Mutational analysis of an antibody Fv designed against an Efquatrovirus transcriptional regulator

The target is a transcriptional regulator from an unclassified Efquatrovirus, or possibly one domain of it: MHYKWTEKGTDSNKDYHFIMWHEEEYDDVVVRCTYGNGSIGSYSTQKIFSKGEERYIYDELDKMKERLYEWSHK

The starting Fv, numbered sequentially along each chain, is: VH: EVQLVESGGGLVKPGGSLRLSCAASGFTFDVYSDHWVRQAPGKGLEWVSSISSSFGSTYYADSVKGRFTISRDNSGNSLFLQMNSLRVEDTAVYYCARLTVSFLPGSVDRLLDNWGQGTLVTVSS VL: QSVLTQTPSASGTPGQRVTISCSGSRSILGKRSMYWFQQFPGAAPQLLIYRNDKRFSGVPARFSGSKSDTSASLAISGLRSEDEAHYYCAALLGFPSGVVFGGGTKVTVL

The predicted pose of the binder on its target:
């Protein structure tokens, strides 16, 4: 099952697009975040959370957004 | 370009301690896991321990739990194995290995694709 | 007493096809992707096959993998003298929480 949501970006007309899913083979949670307006200049990053690492998910989402914002303004 | 180099092997008496190191270079990825895998003389491969790159979760084979400790420095450039209460059956070549994660459209590949050349640990009276 | 069981040896002459088997429980073979490693004497293992049948970068096409719910195979077609090595099947028990290796198969080129 995939869970998708969007968070408002700091830049006009740019948002953080998240997808999170459970990978059944290893019982992992995978998160992908894309920053942009869906066309040009989009930046993406991903993370895997192993069993027992789920408690880090929310803090890591913030770090993912920070990293993408920094990349988009290089 | 990617390299893993083990060091710290040697001869030690039963009950003794030894610390192995693995120097990593040439890596630019932020999602991986590091592993120790050993091979007793003339025998097969045996997984010993692992540590994740992201959150530092550690895992151990039952045969070494409570005696061995895996760690890494904050840079991820050095991997360590502290081996305490060594036994003759711990005699082996110890390899460090890095499992890298590739994020592809529609898939996640997990590759145990990087291995060092090994360091020999001999536990003998 | 490995969870993954391999025959200890296999042999062939140059040009022949050699098949190495790896058997195990449905809880491993039925649920986990299979890996294959090649190890030359005095050297570290090298990844050959991942995800049951995918060749790692630089691995010749004469190496191929397959898997069922209880068995996996590595085939070497067109056997060459440089293929003489030990071969190990493996599975990840979890990322990054463990690896199980088969006992290994020594391939001899006659």
């Amino acid at each position: 099952m995939h869970y998708k949501w969007t968070e408002k970006g700091t830049d006009s007309n740019k948002d953080y697009h998240f997808i999170m899913w459970h990978e059944e083979e290893y019982d992992d949670v995978v998160v992908r975040c894309t920053y942009g307006n869906g066309s040009i200049g989009s930046y993406s990053t991903q993370k895997i959370f192993s069993k027992g690492e789920e408690r880090y998910i929310y803090d890591e989402l913030d770090k993912m957004k920070e990293r993408l914002y920094e990349w988009s303004h290089k | 370009e990617v390299q893993l180099v083990e060091s710290g092997g040697g001869l030690v008496k039963p009950g003794g301690s030894l610390r192995l190191s693995c120097a990593a270079s040439g890596f630019t990825f932020d999602v991986y896991s590091d592993h120790w895998v050993r091979q007793a003389p003339g025998k097969g491969l045996e997984w010993v321990s692992s540590i994740s790159s992201s959150f530092g979760s550690t895992y151990y084979a039952d045969s070494v739990k409570g005696r061995f400790t895996i760690s890494r420095d904050n840079s991820g450039n050095s991997l360590f194995l502290q081996m305490n209460s060594l036994r003759v059956e711990d005699t082996a070549v110890y390899y460090c290995a890095r499992l890298t994660v590739s994020f592809l459209p529609g898939s996640v590949d997990r590759l145990l694709d990087n291995w060092g050349q090994g360091t020999l640990v001999t536990v003998s009276s | 007493q490995s969870v993954l069981t391999q025959t200890p040896s296999a042999s062939g002459t140059p040009g022949q096809r050699v098949t190495i088997s790896c058997s195990g429980s449905r809880s491993i073979l039925g649920k986990r992707s299979m890996y294959w490693f090649q190890q030359f004497p005095g050297a570290a293992p090298q990844l050959l096959i991942y995800r049951n049948d995918k060749r790692f970068s630089g691995v010749p096409a004469r190496f191929s993998g397959s898997k069922s719910d209880t068995s996996a195979s590595l085939a070497i077609s067109g056997l060459r003298s440089e293929d003489e090595a030990h071969y190990y099947c493996a599975a990840l028990l979890g990322f990054p929480s463990g690896v199980v290796f088969g006992g290994g198969t020594k391939v001899t080129v006659l």

All structures and outcomes described here come from computation, so every statement about binding is a prediction and none is a measurement.

The first candidate carries light-chain p.Ser33Arg in CDR-L1, where the serine hydrogen-bonds to target Glu25 through both backbone and side chain. It scores below the starting design, which remains the current lead. The arginine keeps the backbone bond and forms salt bridges with target Glu23 and Glu25, but heavy-chain Ser54 loses its hydrogen bond to target Lys47. Accommodating the long side chain may shift the Fv enough to outweigh the charge pairing.

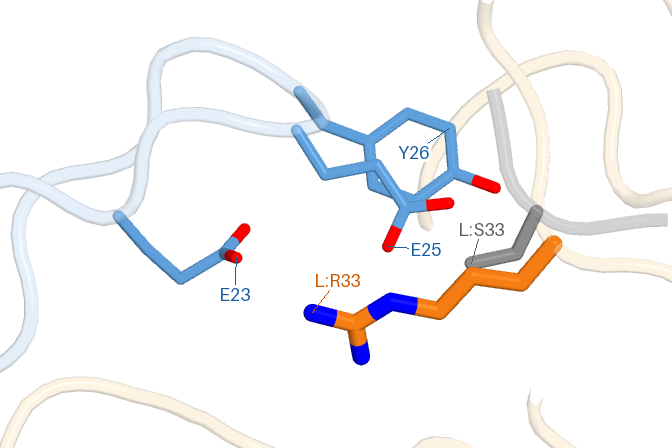
Light-chain p.Ser33Arg near target Glu23, Glu25 and Tyr26, with the old side chain gray, the new one orange and target residues blue. Dashes in these pictures mark polar contacts in a single prediction; a bond that most other predictions lack is treated as absent in the text.

The next candidate combines heavy-chain p.Tyr59Asp and p.Arg110Met with light-chain p.Arg32Thr and p.Ser33Gly. Heavy-chain Tyr59 grazes target Ser50 and Lys51, while Arg110, in CDR-H3, forms salt bridges with target Glu23 and Asp28 and rests against Tyr26. Both light-chain residues hydrogen-bond to target Glu25. The combination scores far below the current lead and cannot be placed reliably on the target. Removing several partners of one acidic patch is a plausible cause.

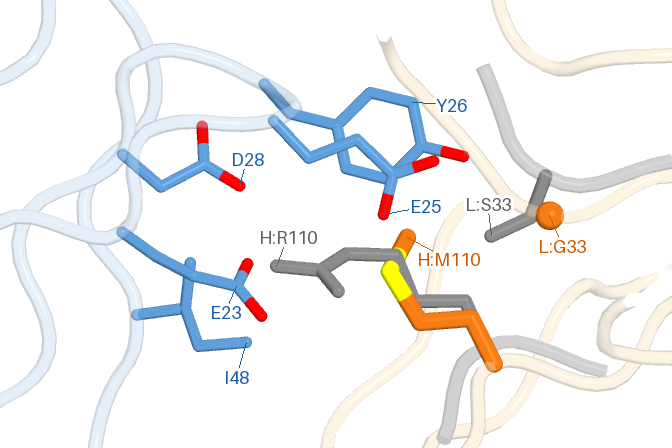
Heavy-chain p.Arg110Met and light-chain p.Ser33Gly, superposed on the lead's pose, near target Glu23, Glu25, Tyr26 and Asp28.

Heavy-chain p.Val108Trp replaces a CDR-H3 valine that lightly touches target Glu23 and Ile48. This candidate scores far below the current lead. No dependable binding geometry emerges, perhaps because the indole ring needs more room than the site offers.

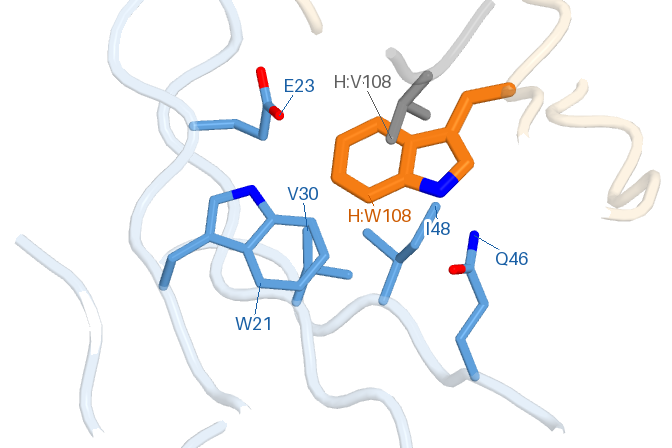
Heavy-chain p.Val108Trp with target Trp21, Glu23, Val30 and Ile48.

Heavy-chain p.Val31Asp, in CDR-H1, is tested with light-chain p.Arg32Tyr, p.Lys54Gln and p.Gly98Ala. The valine brushes target Gln46 and Lys47, the arginine bonds to the backbone of target Glu25 and lies against Tyr26, and the other two make no stable contact. The set scores below the current lead. Heavy-chain Asp31 gains a salt bridge to target Lys47 and a hydrogen bond to the Ile48 backbone, whereas light-chain Tyr32 retains only the contact with target Tyr26. The lost Glu25 bond may be responsible, although no mutation is isolated.

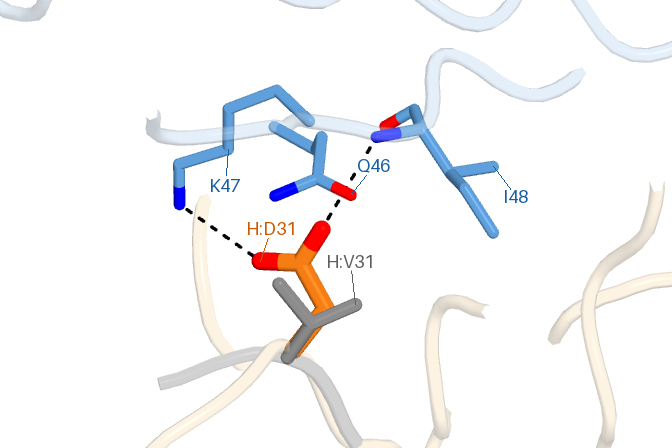
Heavy-chain p.Val31Asp beside target Gln46, Lys47 and Ile48.

Heavy-chain p.Asp30Ser alters a CDR-H1 residue in marginal contact with target Lys47. It scores about level with the current lead and is not retained. The serine has no persistent target contact, suggesting that the position contributes little in this background.

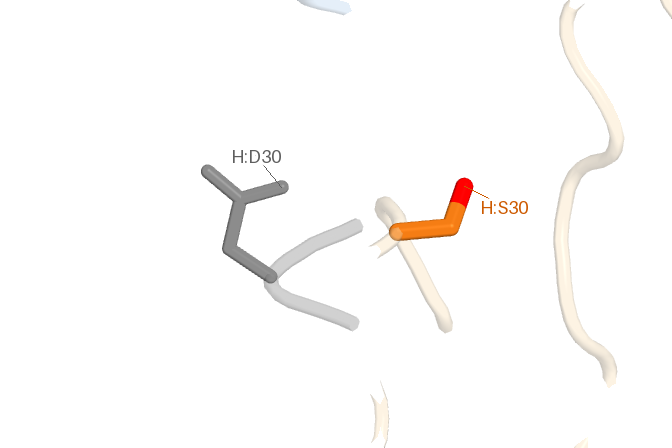
Heavy-chain p.Asp30Ser, with the earlier binder superposed on the new pose and no target residue close enough to draw.

Another candidate joins heavy-chain p.Ser52Tyr, p.Phe55Trp and p.Ser57Thr in CDR-H2 with heavy-chain p.Arg110Lys. Both serines hydrogen-bond to target Glu53, the phenylalanine sits against target Phe49, Glu53, Tyr56 and Glu60, and the arginine pairs with target Glu23 and Asp28. The result scores far below the current lead, with an uncertain pose. Crowding around target Glu53 and loss of the branched guanidinium group are both possible causes.

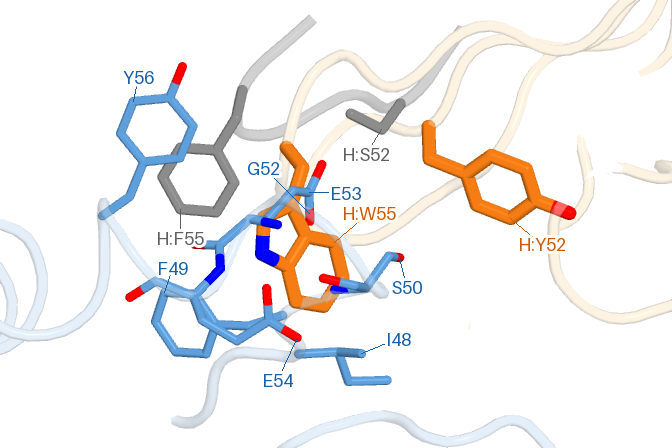
Heavy-chain p.Phe55Trp and p.Ser52Tyr, superposed on the lead's pose, near target Phe49, Glu53 and Tyr56.

Heavy-chain p.Ser57Thr is then made alone, at one of the serines that bond to target Glu53. It scores about the same as the current lead, which stays in place. Threonine preserves the hydrogen bond, so its extra methyl group appears to be tolerated.

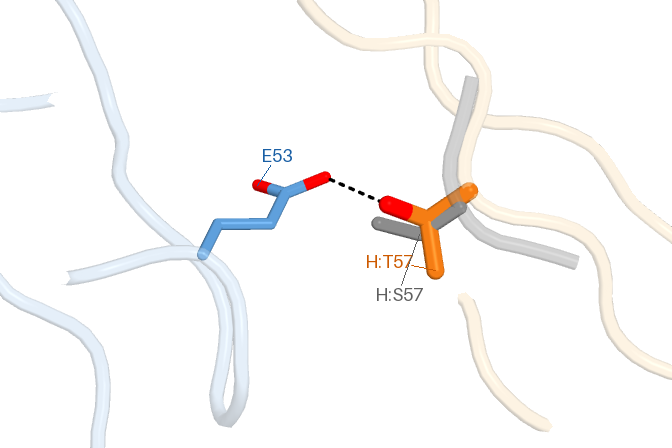
Heavy-chain p.Ser57Thr beside target Glu53.

Heavy-chain p.Val31Glu revisits the valine at the edge of target Gln46 and Lys47. This candidate scores above the starting design and becomes the current lead. The glutamate lies along target Lys47 and Ile48 and forms a salt bridge with the lysine. Its reach and negative charge probably turn a marginal contact into a useful one.

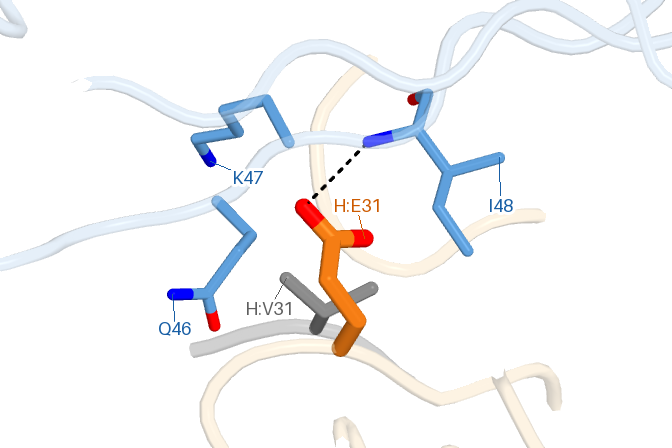
Heavy-chain p.Val31Glu with target Gln46, Lys47 and Ile48.

In this background, heavy-chain p.Arg110Val replaces an arginine that contacts target Tyr26 and pairs with Asp28. The single mutation scores far below the current lead and leaves no reliable model of the complex. A short, neutral valine presumably supplies neither the reach nor the charge that this acidic site favors.

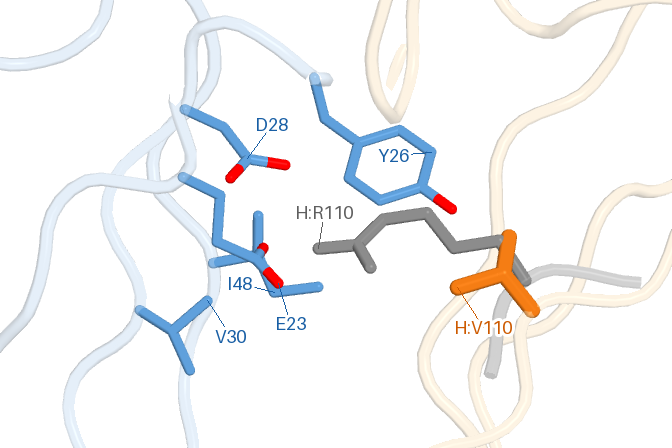
Heavy-chain p.Arg110Val, superposed on the lead's pose, near target Glu23, Tyr26 and Asp28.

Heavy-chain p.Val108Leu enlarges the CDR-H3 valine, which now skims target Trp21 and Glu23. The candidate scores below the current lead. Leucine gains a contact with target Val30, which does not explain the decline. Taken with the tryptophan result, it suggests limited tolerance for bulk here.

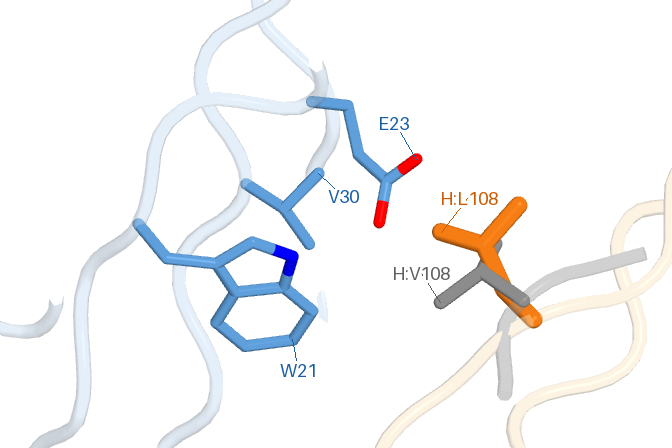
Heavy-chain p.Val108Leu among target Trp21, Glu23 and Val30.

Light-chain p.Pro96Ile changes a CDR-L3 proline that only just reaches target Ser50. It scores above the current lead and is carried forward with heavy-chain Glu31. The isoleucine settles against target Ser50. Its neighbor, light-chain Phe95, trades a backbone hydrogen bond to target Ser50 for one to Asp28 and stops packing against Tyr26. The gain may reflect closer packing, a loop freed from the proline ring, or both.

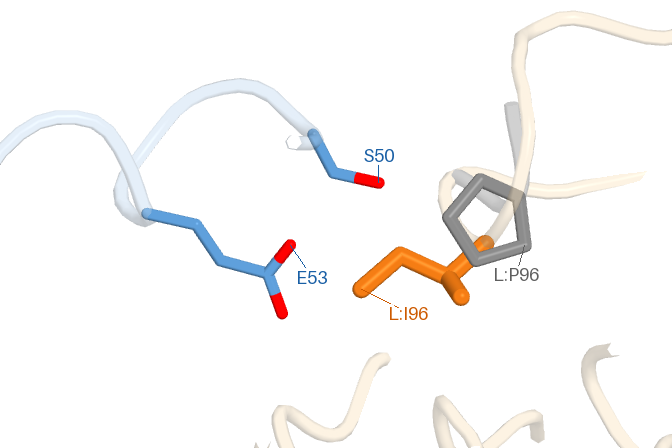
Light-chain p.Pro96Ile near target Ser50 and Glu53.

Heavy-chain p.Phe55His, p.Phe103Lys and p.Arg110Ala are combined with light-chain p.Ser33Lys. Heavy-chain Phe55 covers the target patch around Phe49 and Tyr56, and Phe103, in CDR-H3, contacts target Val30 and Gln46. The arginine pairs with target Glu23 and Asp28, and the serine bonds to Glu25. This candidate scores far below the current lead, and its placement is unresolved. Loss of the arginine could be sufficient, though more polar replacements for the phenylalanines may contribute.

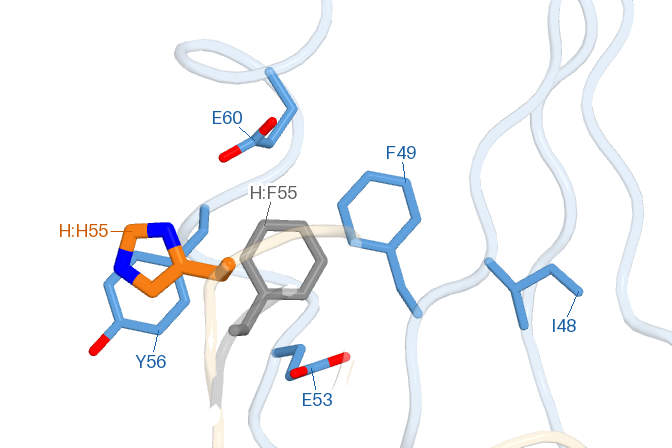
Heavy-chain p.Phe55His with target Phe49, Glu53, Tyr56 and Glu60.

The following candidate carries heavy-chain p.Ser52Asn and p.Arg110Met with light-chain p.Gly94Pro and p.Phe95Leu. The serine bonds to target Glu53 and the arginine to Glu23 and Asp28. In CDR-L3, the glycine grazes target Tyr26 and Asp28, while the phenylalanine rests on Ile48 and bonds to Asp28 through its backbone. Together the mutations score far below the current lead, without a trustworthy pose. Methionine offers length but no charge, a likely liability that cannot be separated from the other changes.

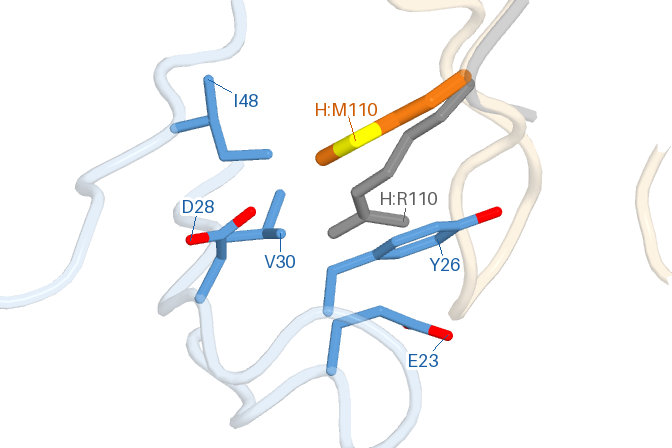
Heavy-chain p.Arg110Met near target Glu23, Tyr26 and Asp28.

Heavy-chain p.Phe55Trp, p.Ser57Tyr and p.Phe103Trp come with light-chain p.Leu93Arg. The phenylalanines occupy the target patches around Phe49 and Val30, respectively, the serine bonds to target Glu53, and the leucine brushes Glu25 and Tyr26. The candidate scores far below the current lead. Both tryptophans preserve the earlier contacts, and heavy-chain Trp103 adds packing with target Ile48 and a hydrogen bond to Gln46, while light-chain Arg93 remains peripheral. However, heavy-chain Tyr57 lies against target Gly52 and Glu53 without the hydrogen bond, and heavy-chain Val101 loses its packing with target Ile48. The larger rings may disturb the fit even as they add contacts.

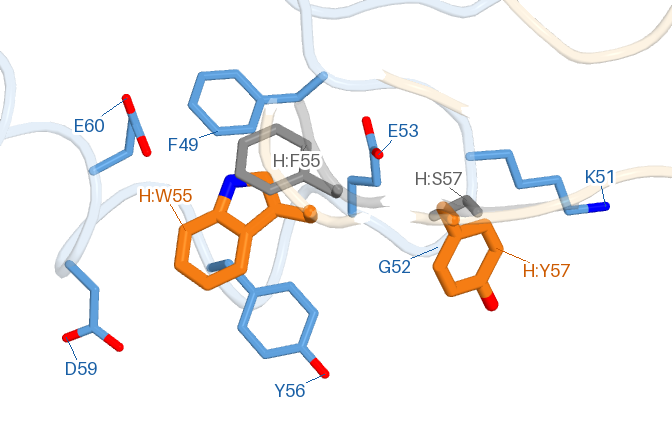
Heavy-chain p.Phe55Trp and p.Ser57Tyr with target Phe49, Gly52, Glu53, Tyr56 and Glu60.

Heavy-chain p.Phe29Asp, p.Ser54Arg, p.Ser102Ile and p.Gly106Leu span all three heavy-chain CDRs. Of the original residues, only Ser54 engages the target steadily, through a hydrogen bond to Lys47. This set scores above the current lead, and all four mutations are retained. In CDR-H3, Leu106 packs against target Ile19 and Trp21, and backbone hydrogen bonds appear from heavy-chain Pro105, Leu106 and Val108 to target Arg32, Trp21 and Glu23, respectively. Heavy-chain Asp29 and Ile102 make no stable contact.

There are also apparent costs. Heavy-chain Arg54 places a positive charge against target Lys47, and heavy-chain Glu31 loses its salt bridge to that lysine. Heavy-chain Val101 and light-chain Leu92 no longer pack with target Ile48 and Tyr26, respectively. The new hydrophobic contact and backbone bonds plausibly outweigh these losses, but the gain cannot be assigned to one mutation.

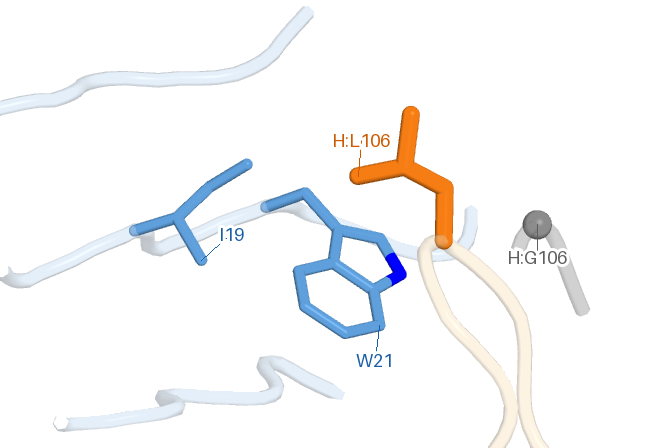
Heavy-chain p.Gly106Leu beside target Ile19 and Trp21.

Heavy-chain p.Glu31Met, p.Phe103Leu and p.Arg110Lys are next tested with light-chain p.Gly94Arg. The glutamate contacts target Lys47 and Ile48, and the phenylalanine meets both of these plus Val30 and Gln46. The arginine bridges target Glu23 and Asp28, and the glycine lies at the margin of Tyr26 and Asp28. The candidate scores far below the current lead and yields no well-defined complex. As in the earlier lysine combination, keeping a positive charge at heavy-chain position 110 does not protect the design, although the other mutations may be at fault.

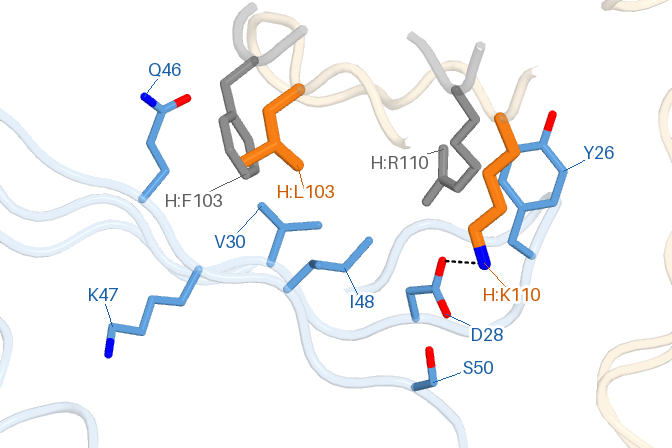
Heavy-chain p.Phe103Leu and p.Arg110Lys, superposed on the lead's pose, near target Tyr26, Asp28, Val30, Gln46 and Ile48.

Light-chain p.Gly94Asn alone adds a side chain where glycine grazes target Tyr26 and Asp28. It scores below the current lead. The asparagine packs against target Tyr26, but heavy-chain Val108 loses both its backbone bond and its packing with target Glu23. The local contact may therefore come at the expense of CDR-H3 positioning.

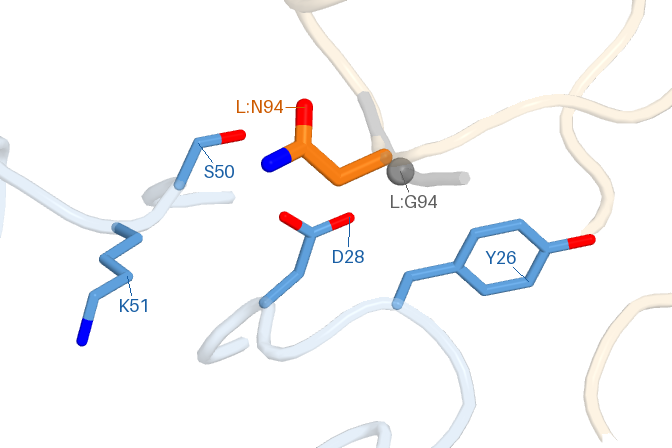
Light-chain p.Gly94Asn with target Tyr26, Asp28, Ser50 and Lys51.

Heavy-chain p.Glu31Asp shortens the side chain lying along target Lys47 and Ile48. The candidate scores on a par with the current lead and is not adopted. Aspartate keeps only the Ile48 contact. With the salt bridge already absent, side-chain length seems to matter little.

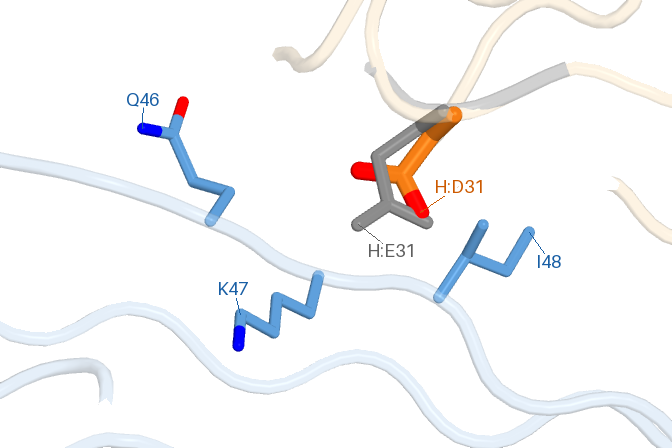
Heavy-chain p.Glu31Asp beside target Gln46, Lys47 and Ile48.

The best design overall carries heavy-chain p.Phe29Asp, p.Val31Glu, p.Ser54Arg, p.Ser102Ile and p.Gly106Leu, together with light-chain p.Pro96Ile. It scores far above the starting design, and its interface is predicted with confidence.

Its sequence is: VH: EVQLVESGGGLVKPGGSLRLSCAASGFTDDEYSDHWVRQAPGKGLEWVSSISSRFGSTYYADSVKGRFTISRDNSGNSLFLQMNSLRVEDTAVYYCARLTVIFLPLSVDRLLDNWGQGTLVTVSS VL: QSVLTQTPSASGTPGQRVTISCSGSRSILGKRSMYWFQQFPGAAPQLLIYRNDKRFSGVPARFSGSKSDTSASLAISGLRSEDEAHYYCAALLGFISGVVFGGGTKVTVL

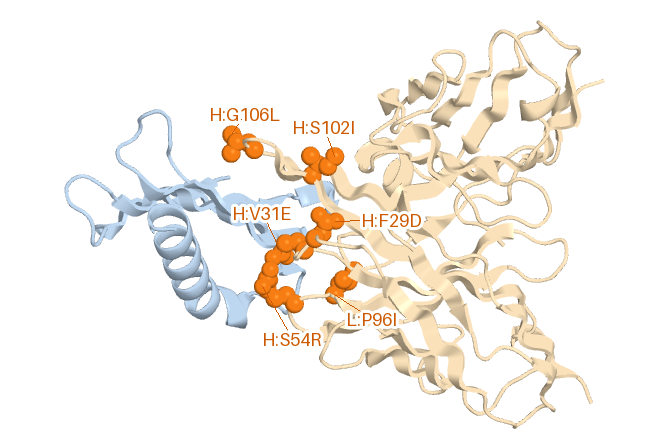
The whole final complex, with the target pale blue, the binder pale orange and side chains that differ from the start as orange spheres.

The predictions most consistently favor arginine at heavy-chain position 110, paired with target Glu23 and Asp28 and lying against Tyr26. Every candidate that replaces it scores far below its lead, although only valine is tested alone. Nearby, light-chain Arg32 and Ser33 supply hydrogen bonds to target Glu25. Small hydroxyl side chains at heavy-chain positions 52 and 57 serve target Glu53, with threonine tolerated at 57. Phenylalanines at heavy-chain 55 and 103 and light-chain 95 cover the target surfaces around Phe49, Val30 and Ile48, though their replacements are examined only in combinations.

The modelled gains lie at positions that initially make little or no contact. They favor an acidic residue at heavy-chain 31 beside target Lys47 and Ile48, isoleucine at light-chain 96 against target Ser50 and, less certainly, leucine at heavy-chain 106 on target Ile19 and Trp21. The predictions argue against enlarging heavy-chain Val108, light-chain Ser33 or light-chain Gly94, and against introducing several bulkier aromatic rings at once. An added contact is best judged alongside the hydrogen bonds and packing it displaces elsewhere.